# Side-chain replacements in a nanobody against heat shock protein 15

This site on heat shock protein 15 from Alphaproteobacteria poses a mixed chemical problem. Arginine-rich helices and loops lie alongside strands bearing threonine and valine, and a segment near the chain's end presents a tryptophan among acidic residues. A binder must cover nonpolar surface while accommodating charges of both signs. All structures and outcomes here are computed rather than measured, with each effect judged by comparing predicted interfaces.

Target sequence: MEAASAIRLDKWLFFARFFKTRSLAAKVVTDGGIRVNGQRVSKPSASVRVGDTLTFTQGHNVRVVMVRAPGERRGPASEAQALYEDRSPPPAPRDQTAPRAEPGGRPTKKARRVLDRDAGWHEAD

Starting nanobody: QLQLVESGGGLVQAGGSMRLSCAASRNIDYLDLGWHRQAPGKQRELVAKIEDTVPDYADSVKGRFTISRDNTKNTVYLQMNSLKVEDTAVYYCAAKYPFSTKAYWGQGTQVTVSS

A model of the two together, with the target as the first chain:
């Protein structure tokens, strides 16, 4: 069955058991931790539909999943796993992130934009 | 482990064009991809990145360079037009998982722009 109906992003993440509570799912979305079809999304109420691909982190693992159904509730794990197709890459080594919000000195707005753009390109171990 | 191999570098006259290619050893779907460069005596700098379909460029190359990806060939490209002597550098392909701070790097390819 191909469903055209939409569901809130935070609700779907909760139904699919990626986060323990709906409030936590909403916080992750608000903090910029989710891409929908490659686009960064910050509204927990954003619509998600069958066929959408979600990219996010769960703990230290990157998850890439395609929505297969909107779901009706947070059911047991097997029901939750039926809501998506898992396309996640193999787990990466534990990542230690230097915060972008701690640049040295007092950069200009242009220099700050460059630092943010360039962050995250360190050598893999 | 992801391996990246750059090609397409060489010598080119100022005002010329060159296309760099980077072949990945595995699927690059949803990876963040980038090109960096390092001129002698300078720090490595990001030249262009593409997150899914959204490109971003260093100010020094906007309008002259274009990053693109072909996920069916596991390849990322950097089209470089209107080349200047200051574009002379070793160019590195890089890839990372989204939201990660660690990237995989190629060995680099030399681009030399002569006047």
């Amino acid at each position: 069955m191909e469903a055209a109906s939409a569901i809130r992003l935070d609700k779907w993440l909760f139904f699919a058991r990626f986060f323990k509570t709906r409030s936590l799912a909403a916080k992750v979305v608000t903090d910029g931790g989710i891409r929908v079809n490659g686009q960064r999304v910050s509204k927990p109420s954003a619509s998600v539909r069958v066929g959408d691909t979600l990219t996010f982190t769960q703990g230290h693992n990157v998850r890439v999943v395609m929505v297969r159904a909107p779901g009706e509730r947070r059911g047991p794990a097997s029901e939750a796993q039926a809501l998506y197709e898992d396309r996640s890459p193999p787990p990466a080594p534990r990542d230690q992130t230097a915060p972008r919000a701690e640049p040295g000195g007092r950069p200009t707005k242009k220099a700050r934009r460059v630092l943010d753009r360039d962050a995250g390109w360190h050598e893999a171990d | 482990q992801l391996q990246l191999v750059e090609s397409g570098g060489g010598l080119v006259q100022a005002g010329g064009s060159m296309r760099l290619s980077c072949a990945a050893s595995r699927n690059i779907d949803y990876l963040d991809l980038g090109w960096h460069r390092q001129a002698p005596g300078k720090q490595r700098e990001l030249v262009a990145k593409i997150e899914d379909t959204v490109p971003d460029y260093a100010d020094s190359v906007k309008g002259r360079f274009t990053i693109s990806r072909d996920n069916t060939k596991n390849t990322v490209y950097l089209q470089m037009n209107s080349l200047k002597v200051e574009d002379t550098a070793v160019y590195y392909c890089a890839a990372k998982y989204p939201f990660s701070t660690k990237a995989y790097w190629g060995q680099g390819t030399q681009v030399t722009v002569s006047s």

Numbering is sequential along each chain and follows no antibody scheme. Residues belong to the nanobody unless marked as the target's. Each mutant is built on and compared with the current lead, initially the starting nanobody.

1. Replacing tyrosine 97 to leucine, proline 98 to tyrosine and alanine 103 to histidine is expected to give a weaker binder. In the lead's CDR3 loop, Tyr97 lies against target Pro89 and Ala92, Pro98 against target Thr55 and Val62, and Ala103 against target Trp121. The mutant cannot be placed reliably on the target. Two larger rings may crowd the interface, but no single replacement can be blamed.

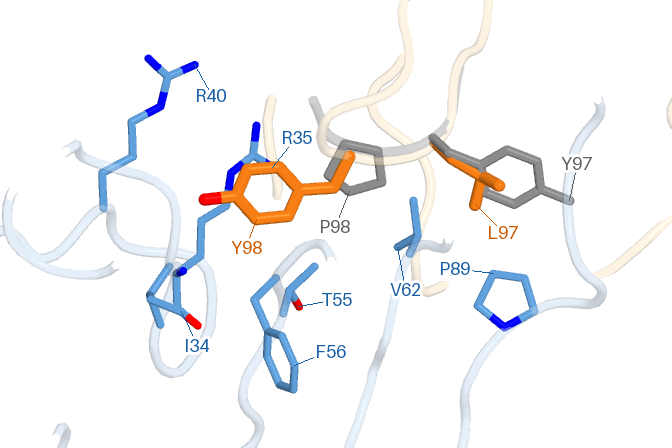
Proline 98 to tyrosine and tyrosine 97 to leucine are overlaid on the earlier pose near target Thr55, Val62 and Pro89, with old side chains gray, new ones orange and target residues blue. Only one of the repeated predictions is pictured each time, with dashes for its possible hydrogen bonds; the text follows the consensus of the predictions, so the two can differ.

2. A weaker binder is expected from combining aspartate 32 to glutamine, serine 100 to asparagine and alanine 103 to isoleucine. Asp32 forms a salt bridge with target Arg35, Ser100 hydrogen-bonds to target Asp95, and the Ala103 backbone pairs with target His122 and Ala124. No dependable complex emerges. Lost charge or added bulk beside the paired backbones could each contribute.

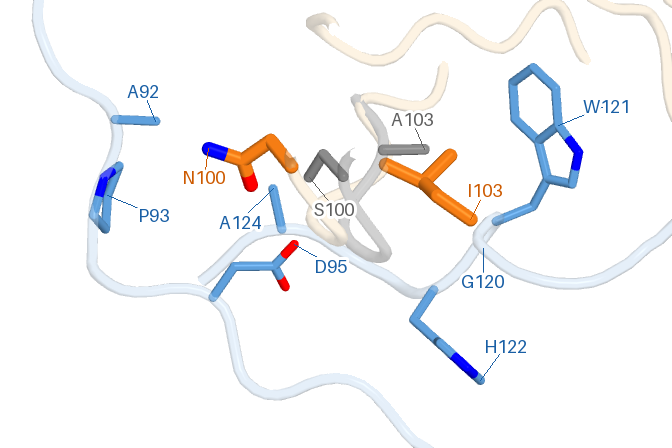
Alanine 103 to isoleucine and serine 100 to asparagine are overlaid on the earlier pose near target Asp95, Trp121 and His122.

3. Threonine 101 to serine is expected to leave binding about the same, and is not adopted. Contacts from this CDR3 position to target Asp95, Gln96 and Gly120 disappear, while the backbone hydrogen bond to target His122 persists. Tyr97 and Ser100 gain contacts with target Gln96, which may offset the loss.

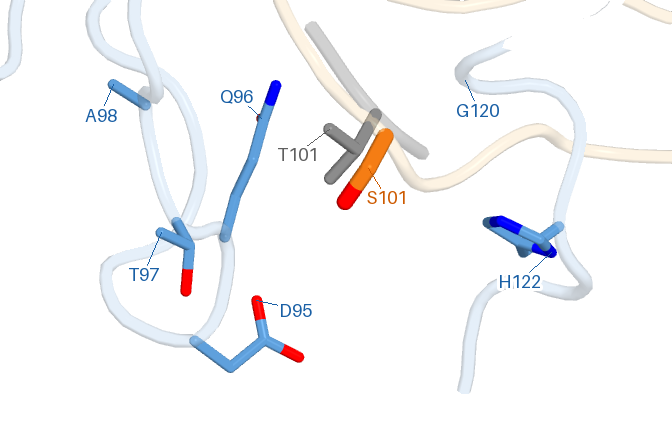
Threonine 101 to serine is shown with target Asp95, Gln96, Gly120 and His122.

4. The mutant carrying tyrosine 30 to methionine, glycine 34 to leucine and proline 98 to glutamate is expected to bind more weakly. In CDR1, Tyr30 rests on target Val64 and Gly34 only grazes target Trp121. The new contacts are uncertain. Glutamate may suit the uncharged surface under Pro98 poorly, and leucine may lack room, but these effects are not separated.

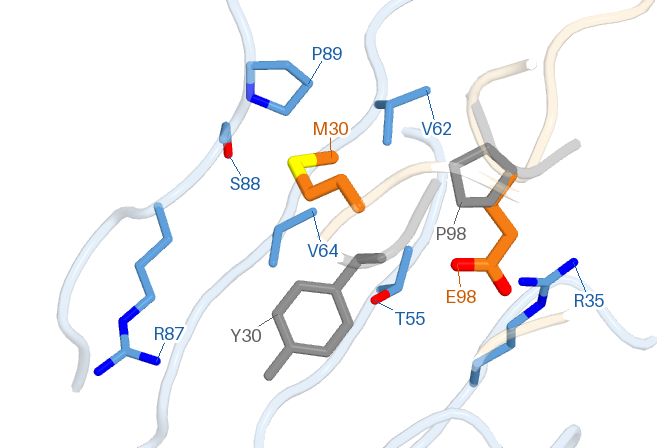
Tyrosine 30 to methionine and proline 98 to glutamate are overlaid on the earlier pose near target Thr55, Val62 and Val64.

5. Phenylalanine 99 to asparagine alone yields a predicted weaker binder. The CDR3 ring covers target Gly33, Ile34 and Arg35 in a loop and target Thr55, Phe56 and Thr57 in a strand. With asparagine, no reliable binding arrangement is found. A small polar amide probably cannot replace such broad nonpolar packing.

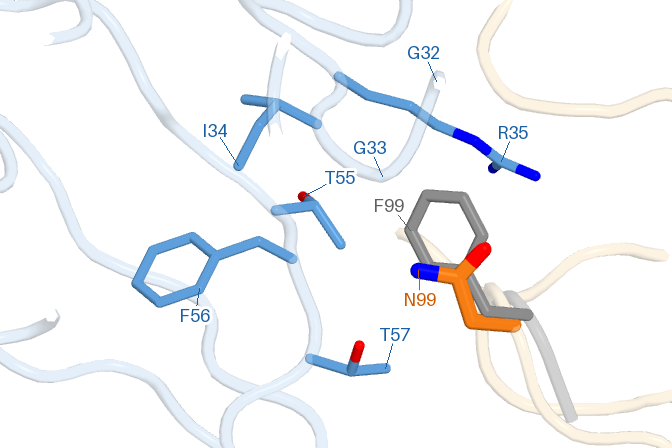
Phenylalanine 99 to asparagine is overlaid on the earlier pose near target Ile34, Arg35, Thr55 and Phe56.

6. With lysine 102 to valine, expected binding is essentially unchanged, and the current lead stands. This CDR3 position loses its salt bridge to target Asp125, keeps its contact with target Ala124 and adds target Pro99. A new salt bridge between framework Arg44 and target Glu123 may help compensate.

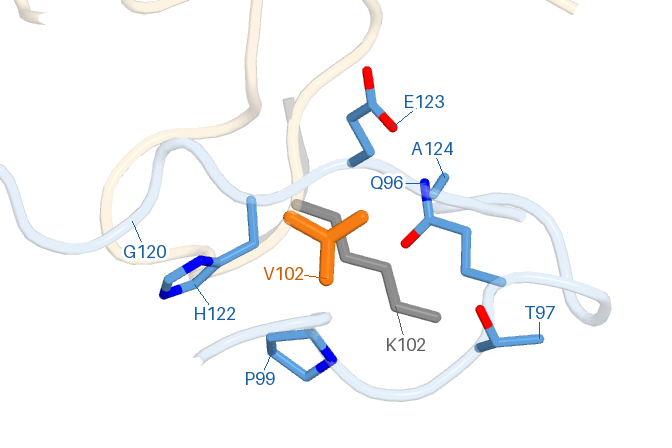
Lysine 102 to valine is shown with target Pro99, Glu123 and Ala124.

7. Proline 98 to methionine is expected to make a weaker binder. Proline sits on target Thr55 and Val62, whereas methionine's contacts cannot be assigned with confidence. Since methionine is also nonpolar, the result suggests that proline's compact shape or backbone restraint matters, perhaps by positioning Phe99.

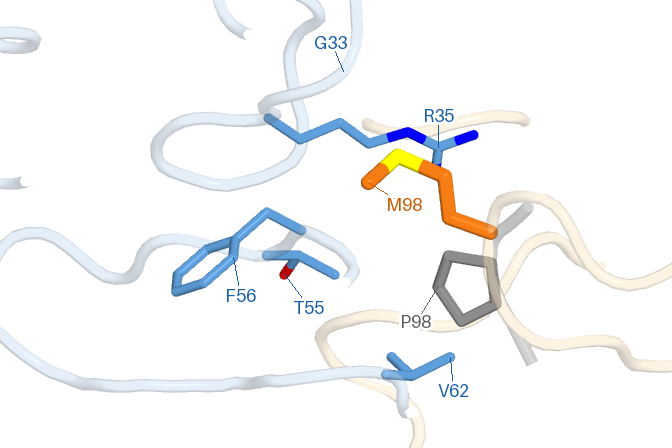
Proline 98 to methionine is shown with target Arg35, Thr55 and Val62.

8. Together, aspartate 32 to tyrosine, proline 98 to asparagine and serine 100 to arginine weaken predicted binding. They remove the acidic partner of target Arg35, the ring lying on target Thr55 and the serine bonded to target Asp95. The resulting complex is too uncertain to show which loss matters most.

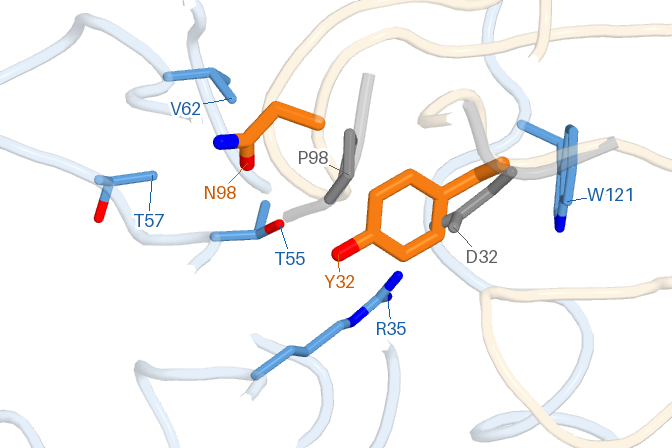
Proline 98 to asparagine and aspartate 32 to tyrosine are overlaid on the earlier pose near target Arg35, Thr55 and Trp121.

9. The aspartate 32 to glutamate mutant is expected to be a weaker binder. It keeps the negative charge that pairs with target Arg35, yet has no well-defined placement. Charge alone therefore seems insufficient, and the extra methylene may spoil the salt bridge's geometry.

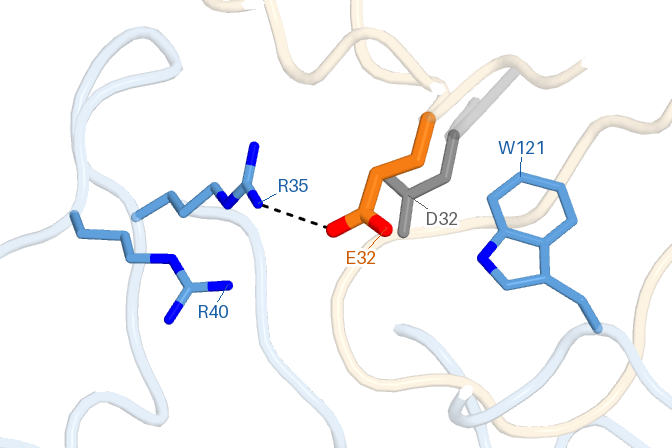
Aspartate 32 to glutamate is shown with target Arg35, Arg40 and Trp121.

10. Tyrosine 30 to histidine, lysine 49 to serine and phenylalanine 99 to arginine give an expected weaker binder. Lys49, in CDR2, hydrogen-bonds to the backbone of target Arg117 and touches target Trp121, though it lies near the like charge of target Arg40. The mutant's position is unresolved. Serine may be too short, and arginine may fit the Phe99 site poorly, but neither is tested alone.

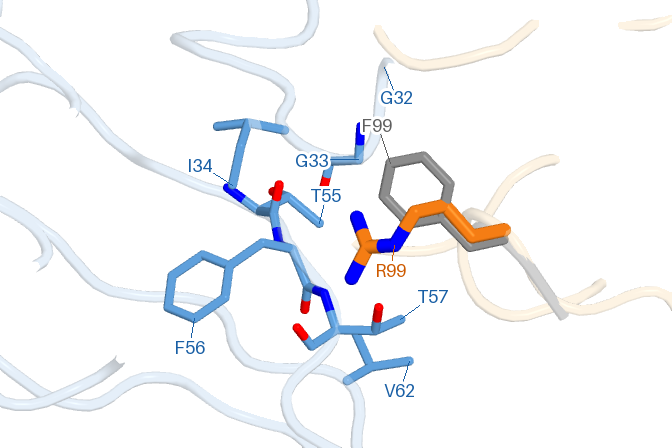
Phenylalanine 99 to arginine is overlaid on the earlier pose near target Ile34, Thr55, Phe56 and Thr57.

11. Combining aspartate 29 to arginine, threonine 101 to serine and lysine 102 to valine is expected to give a stronger binder, which becomes the current lead. In CDR1, Asp29 has no stable contact, while Arg29 brushes target Asn37 and Gly38. Ser101 keeps the backbone bond to target His122, and Val102 stays on target Ala124 without lysine's salt bridge. Arg44 pairs with target Glu123, while Glu51 loses target Arg35 and gains a backbone hydrogen bond to target Arg40. Both CDR3 replacements are neutral alone, so the gain may come from Arg29 or from the combination.

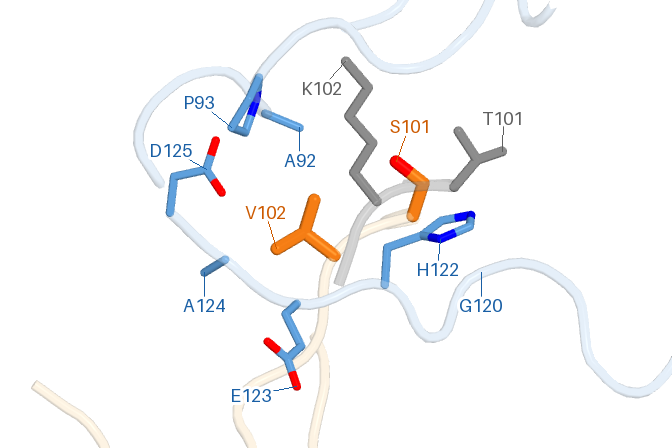
Threonine 101 to serine and lysine 102 to valine are shown with target His122, Ala124 and Asp125.

12. Arginine 29 to isoleucine is expected to bind more weakly than the current lead, so arginine stays. No trustworthy complex is obtained. Arginine's light touch on target Asn37 and Gly38 explains little, although a long polar side chain may suit this loop better than a branched hydrocarbon.

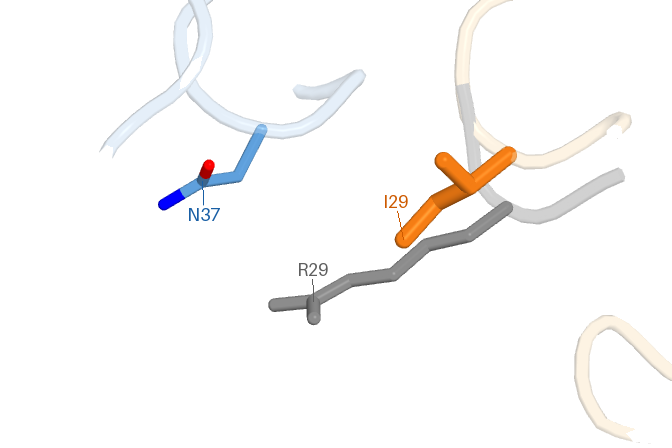
Arginine 29 to isoleucine is shown with target Asn37.

13. Leucine 31 to tyrosine produces a predicted stronger binder and is carried forward. Neither residue at this CDR1 position makes a lasting contact with the target. Framework Trp105 gains a hydrogen bond to the backbone of target Trp121, but direct contacts do not explain the improvement, which may reflect loop shape.

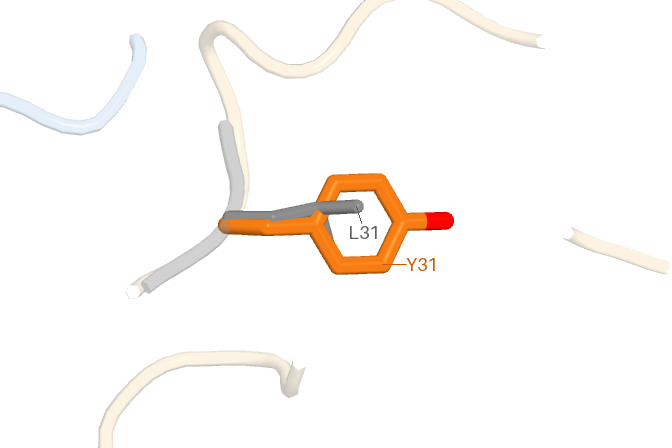
Leucine 31 to tyrosine is shown, with no target residue near enough to draw.

14. Tyrosine 104 to alanine is expected to give a far weaker binder and is discarded. Tyr104 only skims target Ala124, and alanine makes no consistent contact, yet the nanobody shifts on the target. Asp32, His36 and Leu46 gain contacts with target Trp121, while Leu46 and Asp56 lose target Arg117 and Asp59 loses its salt bridge to target Lys110. The tyrosine may support the CDR3 conformation that sets the binding orientation.

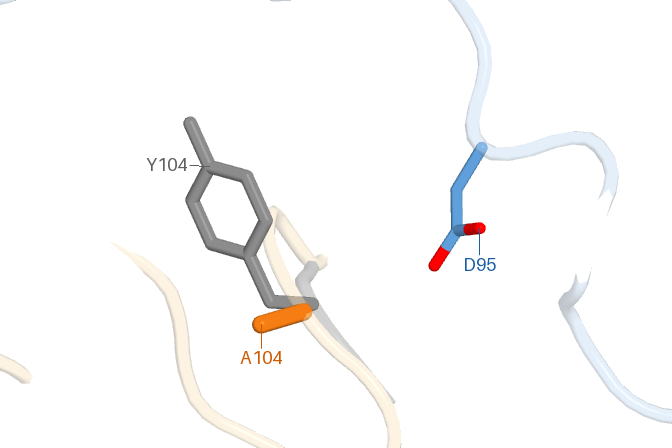
Tyrosine 104 to alanine is shown near target Asp95, with the earlier binder overlaid on the new pose.

15. The tyrosine 30 to leucine mutant is expected to be a stronger binder and becomes the current lead. Tyr30 by now rests on target Asn37 and Thr53, and leucine retains both contacts. Neighbouring Arg29 gains a hydrogen bond to target Asn37, suggesting that the smaller side chain lets CDR1 settle more favorably.

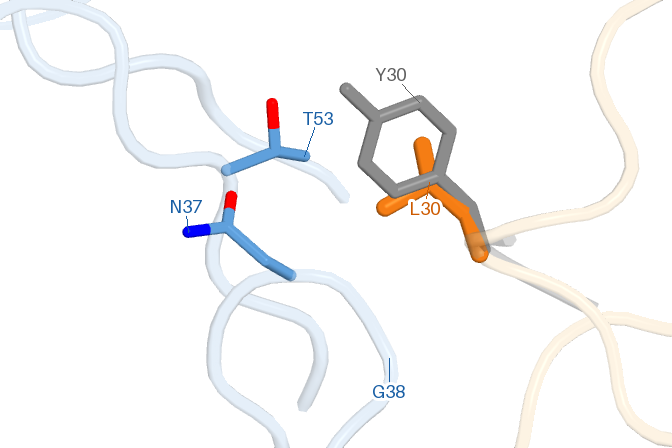
Tyrosine 30 to leucine is shown with target Asn37, Gly38 and Thr53.

16. With lysine 96 to leucine, a far weaker binder is expected. Lys96, in CDR3, lies along target Gly120 and Trp121 and hydrogen-bonds to that glycine's backbone. The mutant finds no convincing placement. Leucine is shorter and has no side-chain donor, so lysine's reach and amino group probably matter.

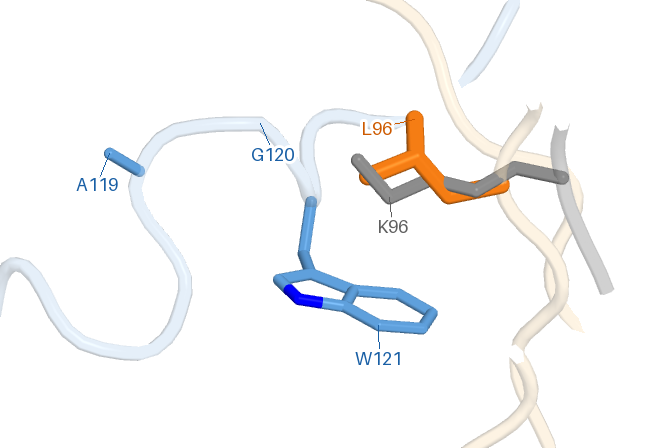
Lysine 96 to leucine is shown with target Ala119, Gly120 and Trp121.

The best design is mutant 15, which is expected to be a far stronger binder than the start and has a confidently predicted interface. It carries aspartate 29 to arginine, tyrosine 30 to leucine, leucine 31 to tyrosine, threonine 101 to serine and lysine 102 to valine.

Final nanobody: QLQLVESGGGLVQAGGSMRLSCAASRNIRLYDLGWHRQAPGKQRELVAKIEDTVPDYADSVKGRFTISRDNTKNTVYLQMNSLKVEDTAVYYCAAKYPFSSVAYWGQGTQVTVSS

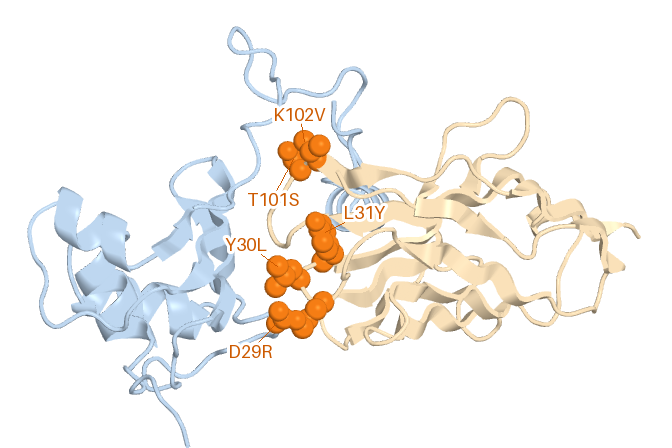
The final complex is shown with the target pale blue, the nanobody pale orange and side chains that differ from the start as orange spheres.

The predictions favor an interface built around CDR3. They call for compact Pro98 and aromatic Phe99 over target Arg35 and Thr55, and a long hydrogen-bond donor, Lys96, at target Gly120. Small residues at 101 and 103 pair their backbones with target His122, and position 102 tolerates valine. Target Trp121 is surrounded by His36, Lys49, Ala94, Lys96, Ala103 and Trp105.

Around this core, the favored design matches charges: Asp32 with target Arg35, Glu51 with target Arg40, Asp59 with target Lys110 and Arg44 with target Glu123. Only position 32 is tested among these, and it prefers the shorter acid. Elsewhere in CDR1, the predictions favor arginine at 29 and leucine at 30 beside target Asn37, with tyrosine at 31. They argue against replacing Pro98, putting a small polar residue at 99, lengthening Asp32, placing branched hydrocarbons at 29 or 96, or trimming Tyr104 merely because it makes little direct contact.